# Sequence changes in a minibinder for an S1 domain protein

The target was an S1 RNA-binding domain-containing protein from Actinomycetes, possibly one domain of a longer chain.

Target sequence: MTYPPLSQTLKDFLATLRRGEERSGVVTSIERFGVFVDLDGAPEPSVGFIPPPEVSWKWISSCDEVVTAGQRVTAAVLGVDTQMRGQAVLSLIALQPNPWLAWVDRIGSVLRGPVTKQVPFGIFVSVDDGMDGLIHNSELAQLGIEHNIQVGDELTVQIAEVEPAMRRIRLSLPARGTA

Starting minibinder, 94 residues: MSYIYSEEELQKIIDELKETYPDFSESERKMIDFGIEQYSKLNNPKKSKKEKKEIIDRLMKFLEDLPPNDWQDQALWKFLWVVKFKLLDSLDEE

The site on the target included a nonpolar stretch formed by Phe49, Pro51, Pro53 and Val89, a loop carrying Gln83, Met84 and Arg85, and an arginine-rich region beside Met166. The binder faced it with its first, third and fourth helices and the loop joining the last two. All structures and outcomes here reflect how a prediction model saw the interface, and none was measured in a lab.

Each mutant was built on, and compared with, the working design, meaning the best sequence up to that point. All changes were in the binder, and target residues are marked as such.

1. Ile4 to Val, Asp23 to Glu, Asp70 to Glu and Phe85 to His left predicted binding unchanged. Both longer acids kept their partners, with Glu23 against target Phe121 and Glu70 salt-bridged to target Lys117. In helix 4, Phe85 had rested on target Gly79 and Val89, whereas the more polar histidine only grazed that strand surface. The starting sequence remained the working design.

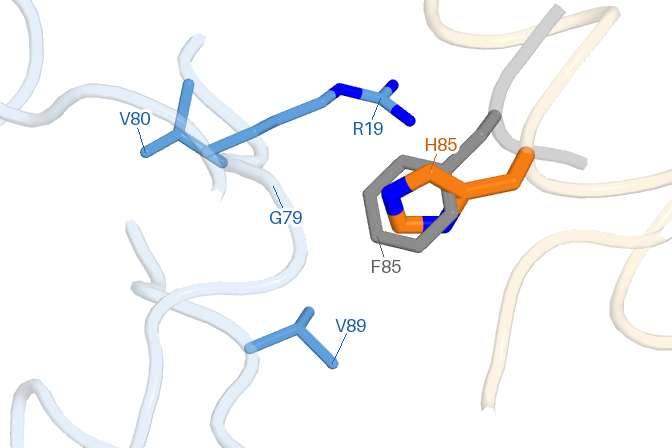
Phe85 to His near target Arg19, Gly79, Val80 and Val89, with the old side chain gray, the new one orange and target residues blue. Only one of the repeated predictions is pictured each time, with dashes for its possible hydrogen bonds; the text counts only contacts that most of the models share.

2. With Lys53 to Asn and Met60 to Val, both in helix 3, the modelled interaction got weaker. Asn53 still met target Met84, but the short valine reached only target Arg85, where methionine had touched both. Binder Glu64 also lost its salt bridge to that arginine. A looser fit along this target loop may have been responsible, though neither change was tested alone. Both were dropped.

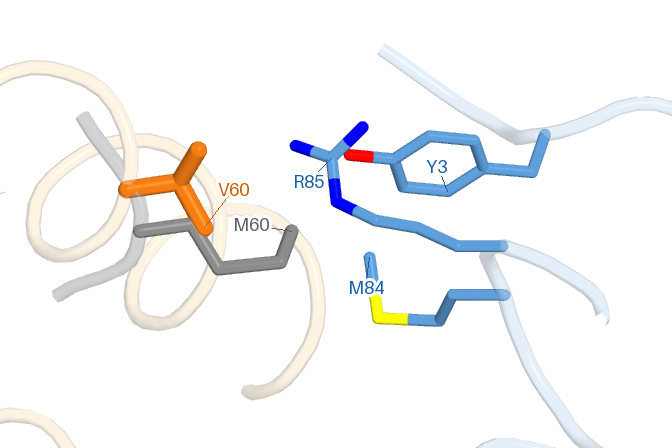
Met60 to Val, with target Tyr3, Met84 and Arg85.

3. The mutant carrying Pro68 to Ile and Asp92 to Leu ranked about the same and was set aside. In the binder's loop, isoleucine took over proline's contact with target Pro52. Leucine could not make Asp92's hydrogen bonds to target Thr82 and Gln83, suggesting that those bonds were dispensable.

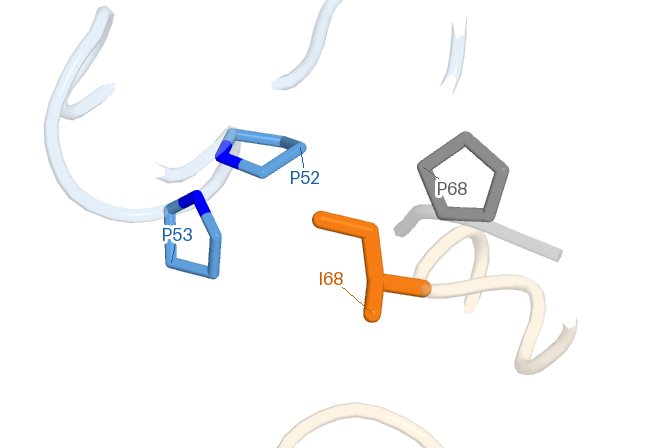
Pro68 to Ile near target Pro52 and Pro53, with the old binder overlaid on the new pose.

4. Leu66 to Met, Gln72 to Phe, Leu91 to Ala and Asp92 to Glu together decreased predicted affinity and were discarded. Phe72 stayed against target Phe121, and Glu92 still hydrogen-bonded to target Thr82. However, the small Ala91 lost leucine's contact with target Gln83, and Met66 gave up a faint touch on target Arg32. Lost packing at the end of helix 4 was one plausible cause.

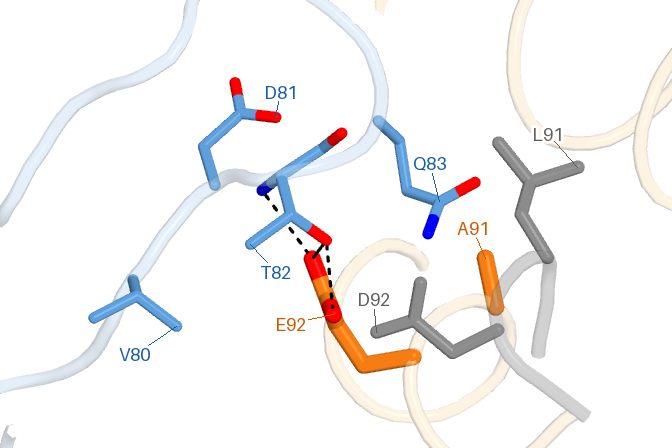
Asp92 to Glu and Leu91 to Ala beside target Val80, Asp81, Thr82 and Gln83.

5. Met60 to Glu and Gln74 to Leu improved predicted binding. Glu60 gave up contact with target Met84 but formed a salt bridge with target Arg85, despite the nearby negative charge of target Asp81. In helix 4, Gln74 had hydrogen-bonded to target Arg167, while leucine nestled among target Pro53, Trp59, Met166 and Arg167. Charge pairing and added nonpolar contact could each have helped, and both changes entered the working design.

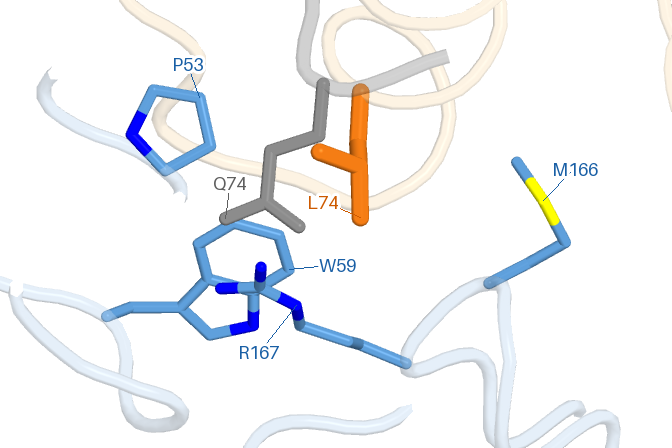
Gln74 to Leu, with target Pro53, Trp59, Met166 and Arg167.

6. Lys61 to Tyr with Trp77 to Arg made no appreciable difference to the ranking, so neither was kept. Position 61 lost only a glancing contact with target Met1. Trp77 had covered target Pro51 and Pro53, and arginine retained just the latter. New contacts elsewhere, including binder Pro68 against target Pro52, may have compensated.

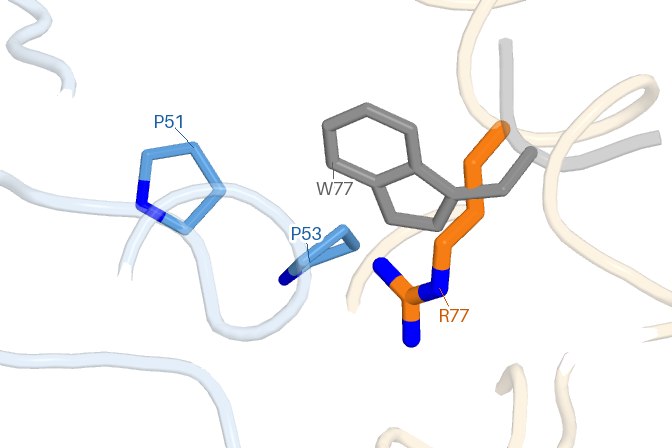
Trp77 to Arg beside target Pro51 and Pro53.

7. After Met1 to Ile and Lys78 to Arg, predicted affinity held steady. At the binder's tip, Ile1 settled against target Gly20 and Ala94. Arg78 lost lysine's hydrogen bond to the target Ala165 backbone and its contact with target Met166, and sat near the likewise positive target Arg167. Gains and losses may have cancelled, and the working design stood.

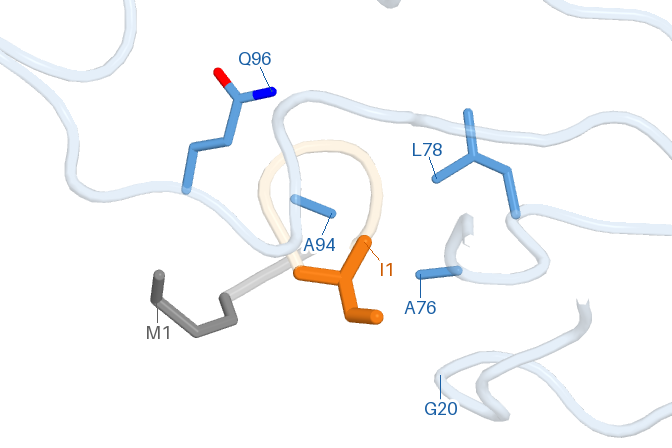
Met1 to Ile among target Gly20, Ala76, Leu78, Ala94 and Gln96.

8. Ile4 to Asn, Asp65 to Ser, Leu74 to Ser and Leu88 to Val reduced predicted binding and were rejected. The small, polar Ser74 kept none of leucine's four partners, Ser65 lost the salt bridge to target Arg32, and Asn4 loosened from target Arg19. Val88 still touched target Asp81, but the binder as a whole shifted. This fitted a useful role for Leu74 without isolating it.

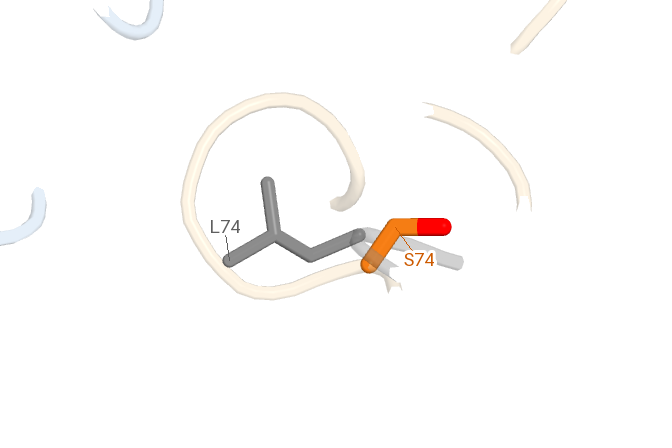
Leu74 to Ser, with the old binder overlaid on the new pose and no target residue near enough to draw.

9. Pro68 to Asp and Lys78 to Phe gave a modelled interaction of similar strength and were not retained. Asp68 let go of target Pro53, while Phe78 left target Ala165 and Met166 to lie against that same proline. One nonpolar contact may simply have replaced another.

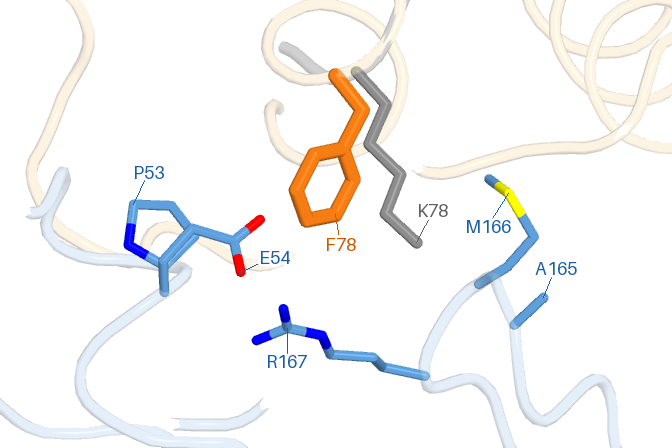
Lys78 to Phe, with target Pro53, Glu54, Ala165, Met166 and Arg167.

10. The mutant with Asp65 to Glu, Pro67 to Asp, Leu88 to Phe and Asp89 to Tyr ranked far lower and was abandoned. Previously, Asp65 had paired with target Arg32 and Leu88 had leaned on target Asp81, while the other two made only marginal contact. The mutant could not be placed reliably on the target, so its contacts offered no explanation. Crowding from two adjacent aromatic rings in helix 4 was only a possibility.

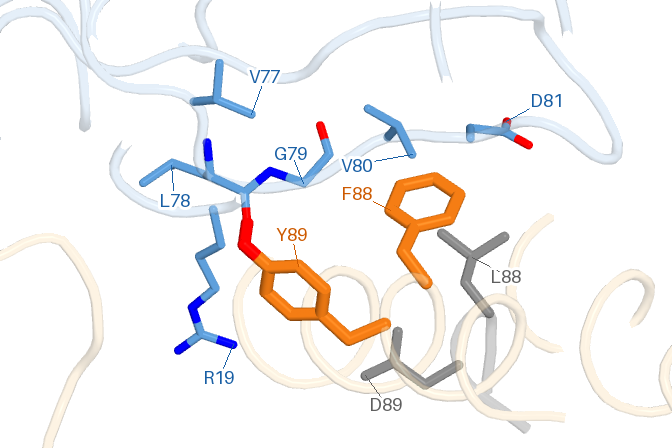
Asp89 to Tyr and Leu88 to Phe, with target Arg19 and Val77 through Asp81.

11. Following Glu64 to Asp and Asn69 to His, predicted binding was unchanged. The shorter acid in helix 3 kept its contact with target Phe33 and its salt bridge to target Arg85, losing a backbone hydrogen bond to target Arg32. His69, like asparagine, merely brushed target Trp59 and Lys117. Neither change was adopted.

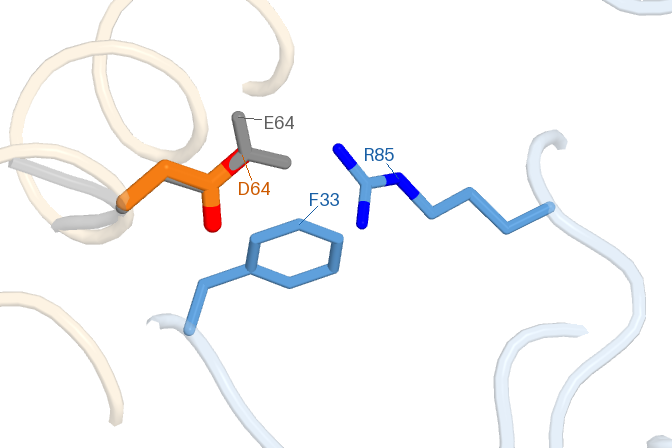
Glu64 to Asp beside target Phe33 and Arg85.

12. Tyr3 to Leu, paired with Glu64 to Asp, ranked level with the working design, which stayed in place. Binder position 3 remained at the fringe, near target Leu78. This time Asp64 kept the backbone bond to target Arg32 and lost the bridge to target Arg85, so neither link appeared essential alone.

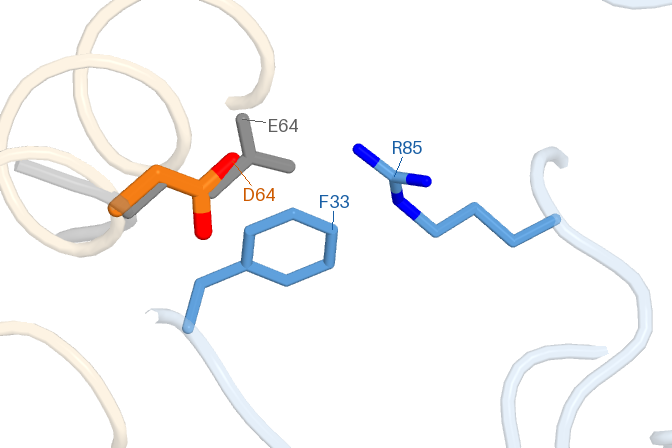
Target Phe33 and Arg85 around the Glu64 to Asp change.

13. Tyr3 to Val and Asp57 to Lys made the modelled interaction stronger, and both were carried forward. Val3, like the tyrosine before it, scarcely reached the target. In helix 3, Asp57 had touched target Met1 and hydrogen-bonded to target Tyr3. Lysine lost that bond but lay against both residues and target Met84, so its long hydrocarbon stem may have suited this patch. Binder Leu66 also gained a backbone hydrogen bond to target Arg32.

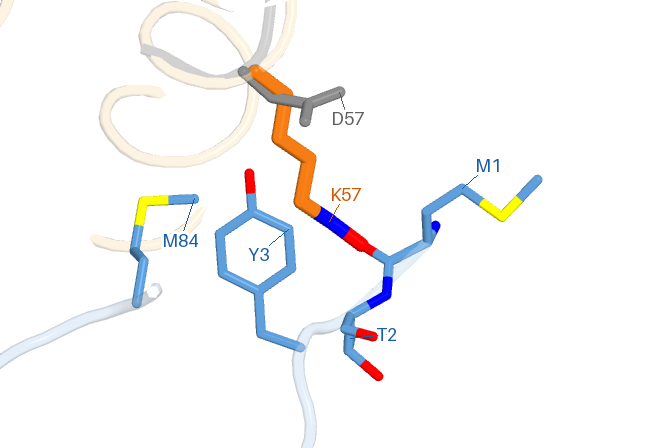
Asp57 to Lys, with target Met1, Thr2, Tyr3 and Met84.

14. With Met1 to Ser, Asp65 to Glu, Asn69 to Glu and Trp77 to Tyr, predicted affinity increased, and all four joined the working design. Tyr77 covered target Pro51 and Pro53 as tryptophan had, a common pairing of aromatic rings with prolines. Ser1 made no lasting contact, Glu65 still only skimmed target Arg32, and Glu69 eased away from target Trp59. These contacts did not explain the gain.

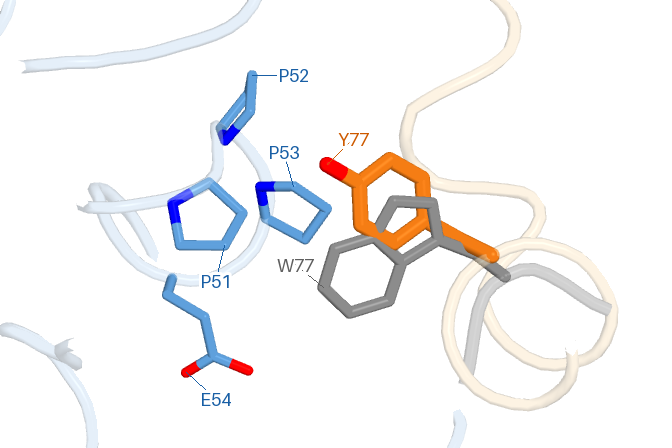
Trp77 to Tyr beside target Pro51, Pro52, Pro53 and Glu54.

15. Lys49 to Arg and Asp70 to His left the ranking essentially where it was and were passed over. Arg49 added a hydrogen bond from helix 3 to target Gln83, where lysine had made no stable contact. Loop position 70 had no regular partner before or after.

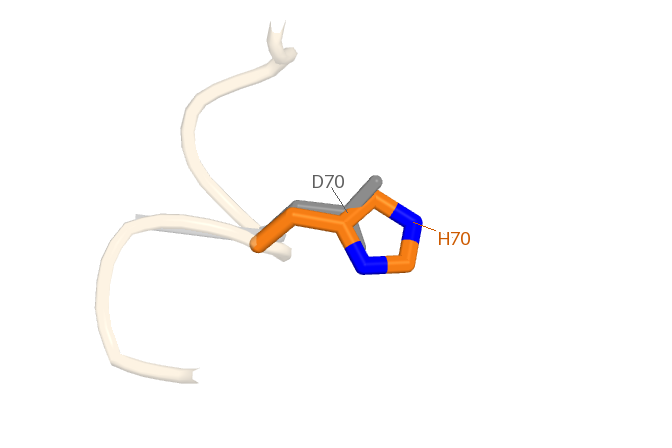
Asp70 to His, with no target residue close enough to show.

16. Lys53 to Ile, combined with Asp70 to His, produced no clear shift in predicted affinity, and neither was kept. Isoleucine rested on target Met84 as lysine had, suggesting that this contact needed no charge. His70 again found no steady partner.

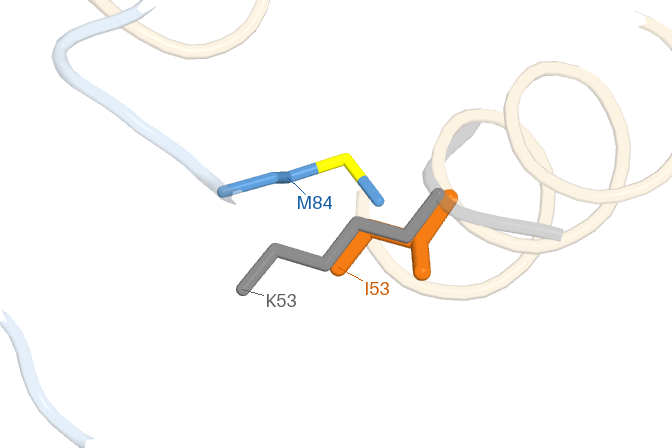
Lys53 to Ile beside target Met84.

The best design overall was mutant 14, which ranked far higher than the start. It carried Met1 to Ser, Tyr3 to Val, Asp57 to Lys, Met60 to Glu, Asp65 to Glu, Asn69 to Glu, Gln74 to Leu and Trp77 to Tyr, and its interface was predicted with confidence.

Final sequence: SSVIYSEEELQKIIDELKETYPDFSESERKMIDFGIEQYSKLNNPKKSKKEKKEIIKRLEKFLEELPPEDWQDLALYKFLWVVKFKLLDSLDEE

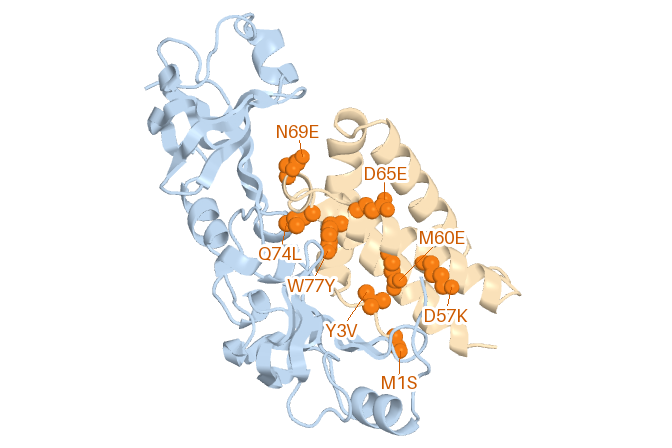
The whole final complex, with the target pale blue, the binder pale orange and side chains that differ from the start as orange spheres.

The predictions favored a largely nonpolar face on helix 4: Leu74 between target Pro53 and Met166, Tyr77 over the target prolines, Trp81 on target Phe49, Pro51 and Val89, and Leu88 and Leu91 near target Met84. Phe85 extended this face, though histidine was tolerated. On helix 3, they favored long side chains such as Lys57 around target Met84, and acids at 60 and 64 facing target Arg85. Helix 1 added salt bridges from Lys12, Glu16 and Glu19 to target Glu163, Arg168 and Arg170, respectively. Those three positions and Trp81 were never varied, and every gain came from grouped changes.

The predictions disfavored combinations that put a small side chain at 60, 74 or 91, and above all the one that added aromatic rings at 88 and 89 alongside Glu65 and Asp67.